# Tuning an antibody Fv against an archaeal PPC domain protein

The starting design was an antibody Fv of 223 residues that had no reliably predicted position on its target, an archaeal PPC domain-containing protein. Every structure and binding outcome described here was computed, and none was measured.

Target, possibly one domain of the full protein: MEYIVSDKDVFVRLDPGEEIHESIRSLSDEGIESAIITSGIGRIHDAEVAYLDAEGVYQKTKYSGPVELLSTQGNLCPGPDGPFTHIHIVMSDDDMNVLGGHLFSATVTVTAEIHLRILADGVKPNMMCRVAGDGAFVKLELRRD

Starting design: VH: QVQLQESGPGLVKPSETLSLTCTVSGFIVSQKAWHWVRQAPGKGLEWLGVINPGRRTYYNTPFTSRLTISVDTSKNQFSLKLSSVTAADTAVYYCARLRTPLGTHWGQGTLVTVSS VL: EIVLTQSPDFQSVTPKEKVTITCRASQSAGKNLHWYQQKPDQSPKLLIKHVSTLVSGIPSRFSGSGSGTDFTLTINSLEAEDAATYYCQQSFSSIMTFGQGTKLEIK

The predicted pose of the binder on its target:
């Protein structure tokens, strides 16, 4: 994994074998604690995506073979067990069928090239964070003070 | 190749300010989080503080009133100032980049002795 | 502040033995707990990040486990080169802390 910071922009290149959630969460070790994931493209495998059903349960589907990563969007902020990433992706298979969902995991096959926007000093870590809820869904809290 | 090198006086008088500089090569200093860690002779590691991208700092609780960490982008350096030192501040001081996606990097350490 | 307490402080061990070092946090550190090795007159070296992820180049005899407040470093078959001081460190809080260290010596 390599990355650069230019003012509030973070440009990340993930390398083969790196996992998207773990890699983006590790940016917190560099003091990037709150950020918006605005784009991400590449080629990934073992992509596991889900939707949240009416009972509050994530219904997962795994795509073992390599797929094109067309869009990566989400956020990074503090959570109950450390840095937390909430990510949705769009991908395509080799037949150009377009798929996507709530990302549980994906491993880079060739590359992933991801942009994040750091939230400014006016957004302290405690102002945007994840809190545990009554189910599988981890709630985003926004605190103005 | 990433390298961190501490520099500064090896001897500081009690009540004065300990001042150290870490020269960074292989990274742009403003793009990473930089830590100071110290180790008193025969003792364990003590985390002092960090300066993050965007210049936010966090200091270990005992040092919040005495410690300043800063960055000089023109020299690609970051610095430690610890005011009002006593003999208890005698230690090897390390500059470091801790637990990152690119690995960890430590300076070789510099002994600072606080003595009359 | 999250205080980390390691056990034991010191252990004299025979090569090929299994060694277990524990780290207890005064409050939850989640999974942001890391293990370092320091040999005499050397800078510390990261062994394991995020509880159980082995750093590239570290021998597979090292492993980590735990969560929340209770963490363990295991050396499955001790080698002579593993004689060192070991530290746990948490990064769950913005104010990071180290454990007091565990010194391993070869019998």
């Amino acid at each position: 994994m390599e990355y650069i910071v230019s003012d509030k922009d973070v440009f990340v290149r993930l390398d083969p074998g790196e996992e998207i959630h773990e890699s983006i969460r590790s940016l917190s070790d560099e003091g990037i604690e709150s950020a918006i994931i605005t784009s991400g493209i590449g080629r990934i495998h073992d992509a596991e995506v889900a939707y949240l059903d009416a009972e509050g349960v994530y219904q997962k589907t795994k795509y073992s073979g390599p797929v094109e990563l067309l869009s990566t969007q989400g956020n990074l902020c503090p959570g109950p067990d450390g840095p937390f990433t909430h990510i949705h992706i769009v991908m395509s298979d080799d037949d150009m069928n377009v798929l996507g969902g709530h990302l549980f995991s994906a491993t880079v096959t060739v590359t992933a090239e991801i942009h994040l926007r750091i939230l400014a000093d006016g957004v302290k870590p405690n102002m945007m964070c994840r809190v545990a809820g009554d189910g599988a869904f981890v709630k985003l809290e926004l605190r103005r003070d | 190749q990433v390298q961190l090198q501490e520099s500064g006086p090896g001897l500081v008088k009690p009540s004065e300010t300990l001042s150290l500089t870490c020269t960074v090569s292989g990274f742009i200093v403003s793009q990473k989080a930089w830590h100071w860690v110290r180790q008193a002779p025969g003792k364990g590691l003590e985390w002092l503080g960090v300066i993050n991208p965007g210049r936010r700092t966090y200091y270990n609780t005992p040092f919040t009133s005495r410690l300043t960490i800063s960055v000089d982008t023109s020299k690609n350096q970051f610095s430690l100032k610890l005011s009002s030192v006593t003999a208890a501040d005698t230690a090897v001081y390390y500059c470091a980049r801790l637990r990152t996606p690119l690995g960890t990097h430590w300076g070789q350490g510099t002994l600072v002795t606080v003595s009359s | 502040e999250i205080v980390l307490t390691q056990s034991p402080d010191f252990q004299s061990v025979t090569p090929k033995e299994k060694v277990t070092i524990t780290c207890r946090a005064s409050q939850s550190a989640g999974k942001n707990l890391h293990w370092y090795q320091q040999k005499p007159d050397q800078s510390p070296k990261l062994l394991i990040k995020h509880v159980s992820t082995l750093v590239s180049g570290i021998p597979s005899r090292f492993s980590g486990s735990g969560s929340g407040t209770d963490f363990t470093l295991t050396i499955n078959s001790l080698e002579a080169e593993d004689a060192a001081t070991y530290y746990c460190q948490q990064s769950f809080s913005s104010i990071m802390t180290f454990g007091q260290g565990t010194k391993l010596e070869i019998k």

Residues are numbered sequentially along each chain, without an antibody numbering scheme. Each variant was made from the best design so far, called the template, and compared with it.

## Heavy-chain N52I+R97F+L98A

The heavy-chain N52I+R97F+L98A variant was predicted to underperform the template. It replaced polar side chains in CDR-H2 and CDR-H3 with hydrophobic ones and shortened a CDR-H3 leucine. Neither design could be placed reliably on the target, so contacts could not explain the result, and the mutations were dropped.

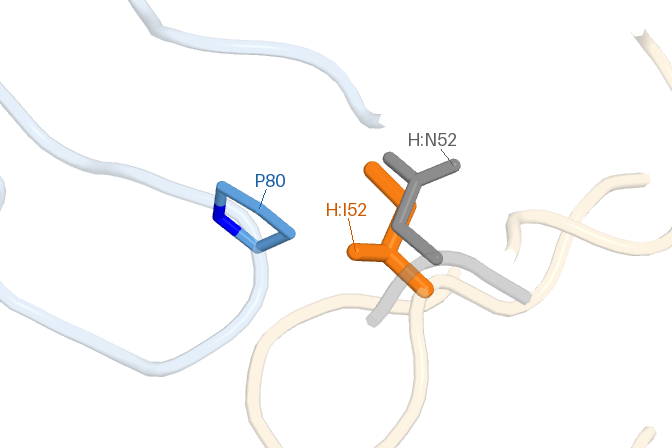
Heavy-chain N52I with target P80, the old binder overlaid on the new pose, showing the old side chain in gray, the new one in orange and the target in blue. Dashes in these pictures mark polar contacts in a single prediction; the text counts only contacts that most of the models share.

## Heavy-chain L102K

In simulations of the complex, the heavy-chain L102K variant was predicted to bind far more favorably than the template. The new CDR-H3 lysine made no lasting contact with the target, so no direct interaction accounted for the gain. It may have acted indirectly on the loop or its approach in this particular design. L102K was carried forward.

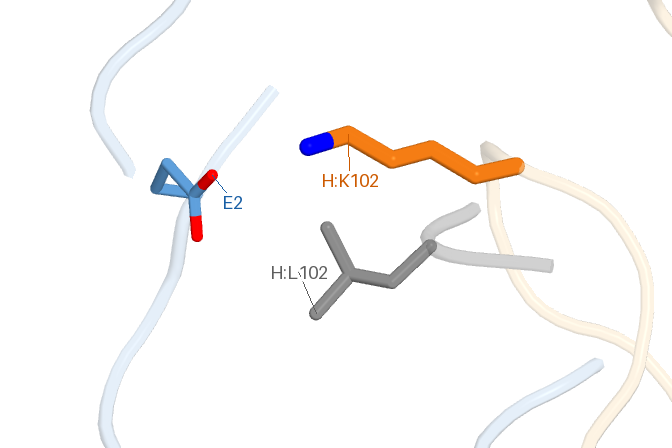
Heavy-chain L102K with target E2, the old binder overlaid on the new pose.

## Light-chain N32Q

Upon light-chain N32Q, the complex was predicted to form more readily. The CDR-L1 asparagine had only grazed target D81, G82 and P83, whereas glutamine rested against G82 and P83. Its extra methylene probably supplied the reach to pack on this stretch of strand, where glycine leaves the backbone accessible. N32Q joined the template.

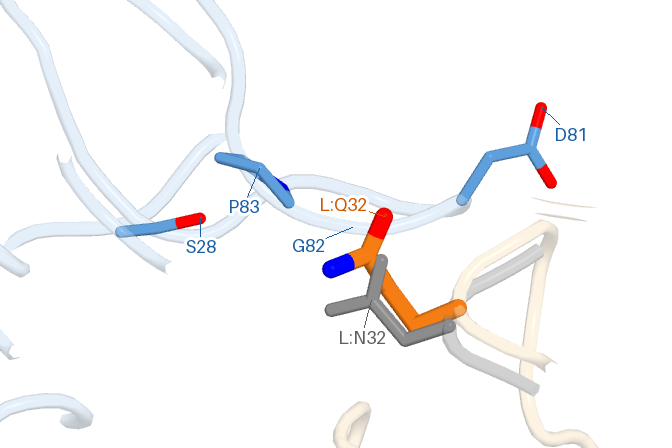
Light-chain N32Q with target S28, D81, G82 and P83.

## Heavy-chain Q31N + light-chain F92V

With heavy-chain Q31N + light-chain F92V, the modelled binder gripped the target far worse. In CDR-H1, the shorter asparagine kept the packing and backbone hydrogen bond to target V5 but lost target I4. In CDR-L3, phenylalanine had covered target P80, D81 and G82, while valine found no steady contact. Both mutations removed packing, so neither could be blamed alone, and both were discarded.

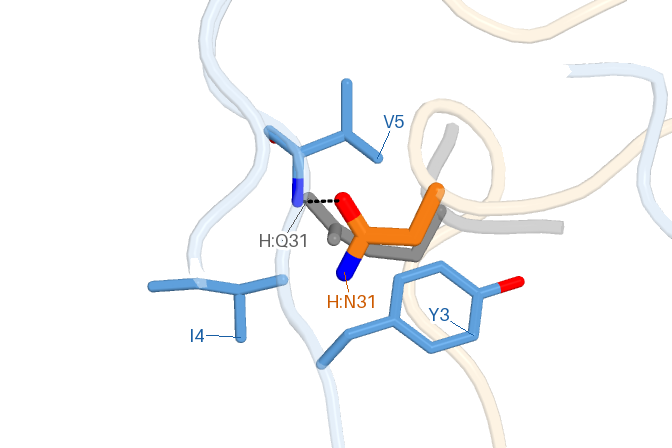
Heavy-chain Q31N with target Y3, I4 and V5.

## Heavy-chain R99N

Heavy-chain R99N underperformed the template in the predictions. The CDR-H3 arginine had formed a salt bridge with D29 on the target helix. Asparagine still touched D29 but could not pair with its charge.

Elsewhere, heavy-chain A33 and R56 gained hydrogen bonds, while light-chain H50 lost its bond to target D29, and heavy-chain N52 and light-chain F92 lost some packing. In this setting the losses apparently outweighed the gains, and the template stayed as it was.

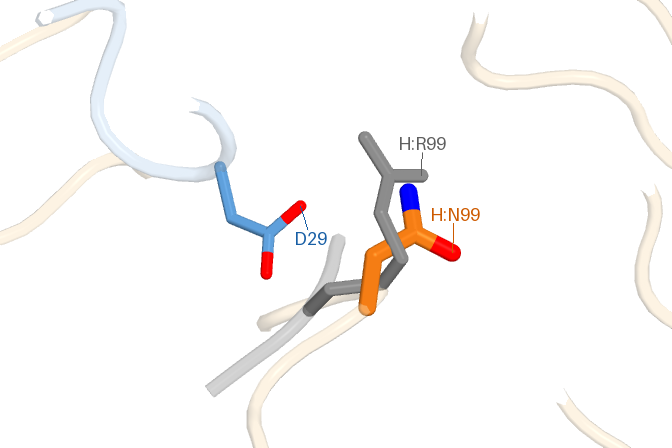
Heavy-chain R99N with target D29.

## Light-chain G30D

In the computed complex, the light-chain G30D variant bound far less favorably than the template. The CDR-L1 glycine had brushed target P80 and D81, and with aspartate there the binder had no dependable pose. Repulsion from D81 was one plausible cause, and crowding or the loss of glycine's flexibility could also have contributed. Glycine was retained.

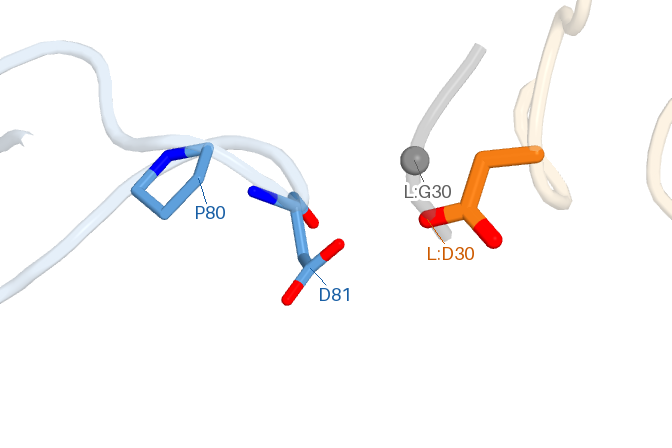
Light-chain G30D with target P80 and D81.

## Heavy-chain P53V + light-chain Q32M

Upon heavy-chain P53V + light-chain Q32M, the modelled complex formed more readily. The CDR-H2 valine kept proline's contact with target V5 and added packing and a backbone-to-backbone hydrogen bond with target E30. Unlike proline, valine has a backbone NH to donate, which may explain that bond. The light-chain methionine lay against target G82 and P83 as glutamine had.

Heavy-chain K32, A33 and N52 also gained contacts with target E30, although some contacts with target D29 and E33 disappeared. The two mutations were not tested apart, and both were carried forward.

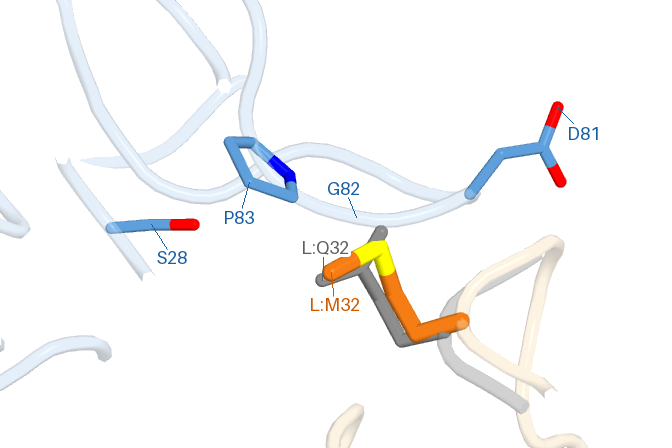
Light-chain Q32M with target S28, D81, G82 and P83.

## Heavy-chain R56G

With heavy-chain R56G, the binder was predicted to grip the target far worse. The CDR-H2 arginine had leaned on G122 in a target loop, and glycine had no side chain to take its place. The binder shifted, and heavy-chain K32 and N52 lost their packing around target E30 and G31. The long side chain may have braced the wider interface, and it stayed in the template.

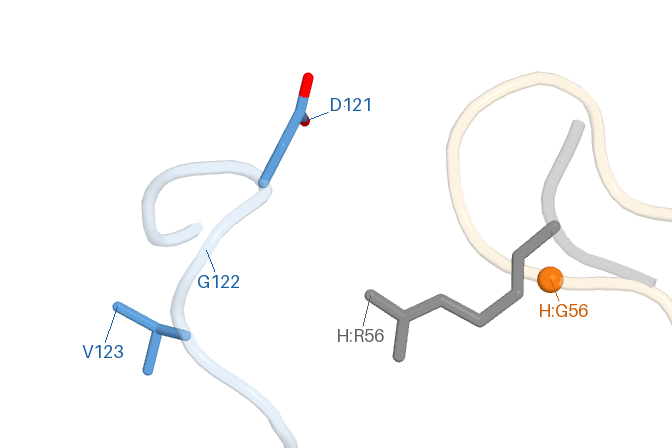
Heavy-chain R56G with target D121, G122 and V123.

## Heavy-chain Q31Y + light-chain F92V

The heavy-chain Q31Y + light-chain F92V variant was computed to underperform the template. Tyrosine packed against target V5 and D7, giving up I4 and moving the backbone hydrogen bond from V5 to D7. The light-chain valine reached target D81 but left P80 and G82 uncovered.

New polar contacts with target E33 came alongside lost packing at E30. Both variants containing F92V had now fared worse, which suggested a need for the larger ring, although the mutation was never isolated. The template was unchanged.

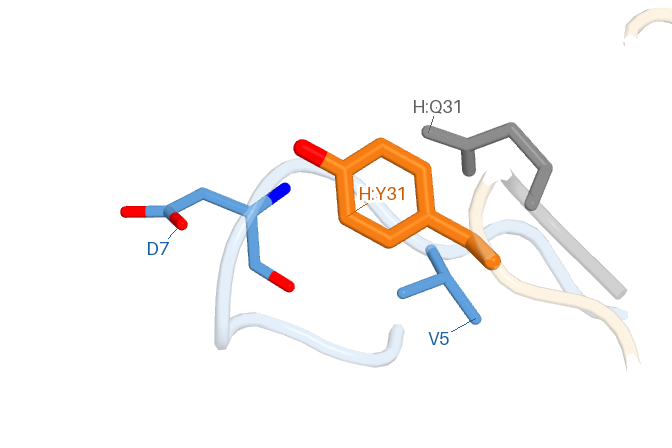
Heavy-chain Q31Y with target V5 and D7, the old binder overlaid on the new pose.

## Heavy-chain Q31W+P101Y + light-chain S94R

In simulations, the heavy-chain Q31W+P101Y + light-chain S94R variant was predicted to bind more favorably than the template. Tryptophan spread across the target strand at Y3, I4 and V5, kept the hydrogen bond to the V5 backbone, and bonded to Y3 through its own backbone. In CDR-H3, tyrosine reached target S26, where proline had made no steady contact. In CDR-L3, arginine turned serine's glancing touch on target E33 into a salt bridge.

The pose also shifted, and heavy-chain R99 lost its salt bridge to target D29. Each mutation added contacts, so none could take sole credit. All three entered the template.

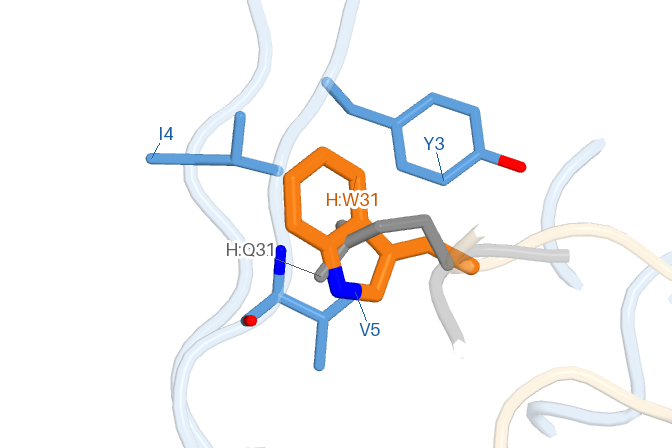
Heavy-chain Q31W with target Y3, I4 and V5.

## Heavy-chain K32E+V53N+Y101R

Upon heavy-chain K32E+V53N+Y101R, the complex was predicted to form far less readily. No trustworthy pose remained, leaving only the old contacts as clues. K32E put a negative charge where the CDR-H1 lysine had skimmed target Y3 and E30. V53N made polar a side chain that had packed against target E30 and I32, and Y101R removed the ring from target S26. Any of these could have hurt, and none was kept.

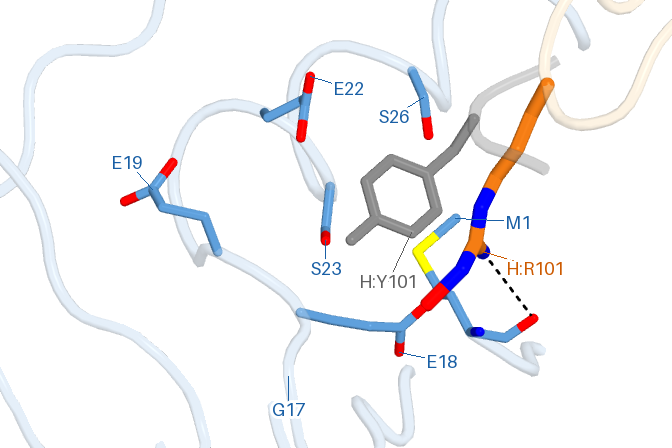
Heavy-chain Y101R with target M1, E18, E22, S23 and S26 among the residues drawn.

## Heavy-chain R99N + light-chain M96W

Heavy-chain R99N + light-chain M96W outperformed the template in the predictions. By now the arginine only packed against target D29, and the asparagine replacing it hydrogen-bonded to target E30 and the backbone of S26. In CDR-L3, tryptophan settled on target D29, whereas methionine had made no lasting contact. Heavy-chain V53, Y101 and K102 gained packing too.

R99N alone had been unfavorable in an earlier template. This time there was no salt bridge to lose and the tryptophan came with it, and either difference might explain the reversal. Both mutations were carried forward.

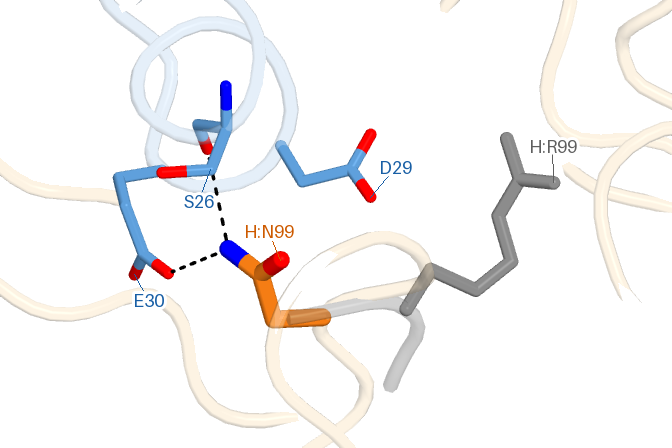
Heavy-chain R99N with target S26, D29 and E30.

## Heavy-chain K102L

With heavy-chain K102L, the modelled binder gripped the target about the same. In this template the lysine packed against target M1, S23 and S26, with a salt bridge to E18 and a hydrogen bond to S23. Leucine kept only the M1 and S26 packing, while heavy-chain N99 gained contact with target D29.

The lysine's polar contacts therefore seemed to add little, perhaps because they barely repaid the cost of shedding water. It had mattered greatly in the starting design but appeared replaceable in this more developed interface. The template kept K102.

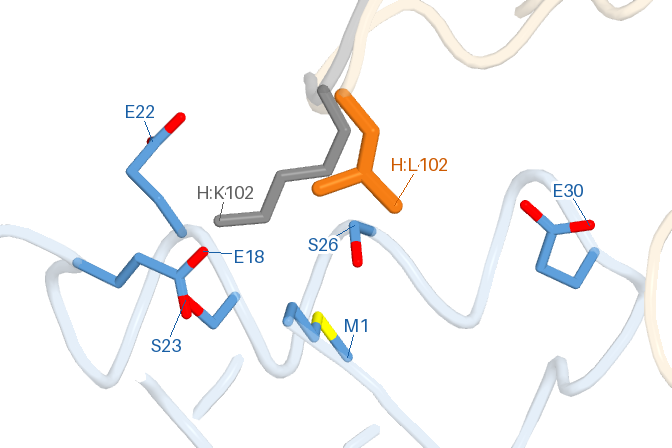
Heavy-chain K102L with target M1, E18, E22, S23, S26 and E30.

## Light-chain R94K

Light-chain R94K was predicted to bind about as favorably as the template. Arginine had formed a salt bridge with target E33, packed against E33 and G122, and hydrogen-bonded to the K124 backbone. Lysine preserved only the salt bridge, which suggested that positive charge was the useful feature here. The template kept R94.

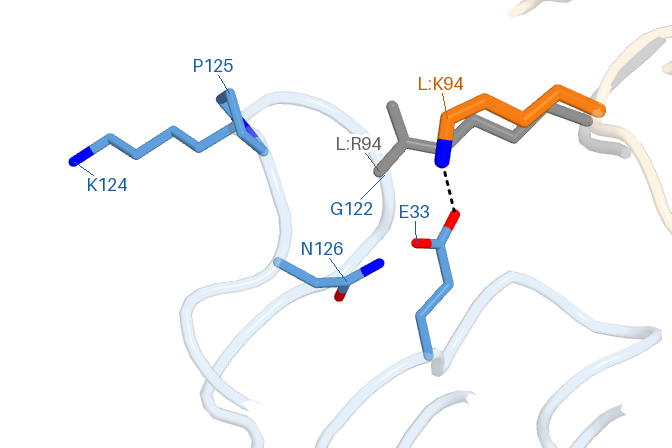
Light-chain R94K with target E33, G122, K124, P125 and N126.

## The final design

The best design overall carried heavy-chain Q31W+P53V+R99N+P101Y+L102K and light-chain N32M+S94R+M96W. Its predicted binding was far better than that of the starting design, and its interface was modelled with confidence.

Final design: VH: QVQLQESGPGLVKPSETLSLTCTVSGFIVSWKAWHWVRQAPGKGLEWLGVINVGRRTYYNTPFTSRLTISVDTSKNQFSLKLSSVTAADTAVYYCARLNTYKGTHWGQGTLVTVSS VL: EIVLTQSPDFQSVTPKEKVTITCRASQSAGKMLHWYQQKPDQSPKLLIKHVSTLVSGIPSRFSGSGSGTDFTLTINSLEAEDAATYYCQQSFSRIWTFGQGTKLEIK

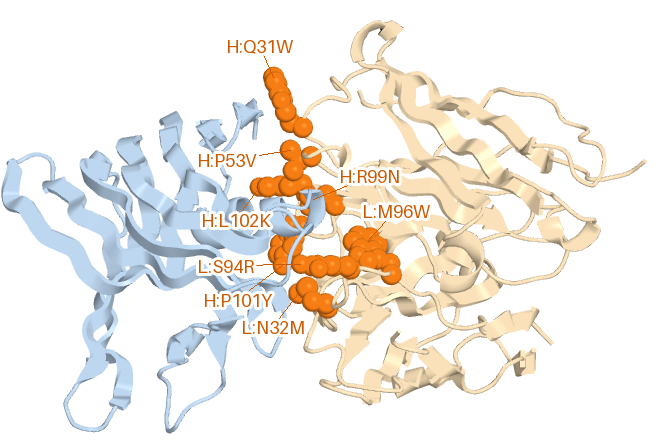
The whole final complex, with the target in pale blue, the binder in pale orange and the side chains that differ from the start as orange spheres.

## What this target wants from a binder

The predictions favored a binder centered on the acidic target helix around D29 and E30. Target E30 took a salt bridge from heavy-chain R97 and hydrogen bonds from heavy-chain N99 and the backbones of A33 and V53. Target D29 was hydrogen-bonded by heavy-chain T100 and covered by aromatic rings at heavy-chain 101 and light-chain 96.

On the flanks, the favored designs had tryptophan at heavy-chain 31 across target Y3 to V5, phenylalanine at light-chain 92 over target P80 to G82, and glutamine or methionine at light-chain 32 to reach target G82 and P83. Either arginine or lysine at light-chain 94 suited target E33. Several of these preferences rested on combined mutations, and those at heavy-chain 99 and 102 depended on the surrounding design.

The predictions argued against aspartate at light-chain 30, beside target D81, and against removing the arginine at heavy-chain 56. With less certainty, they also disfavored smaller side chains at heavy-chain 31 and light-chain 92, and an acidic residue at heavy-chain 32, next to target E30.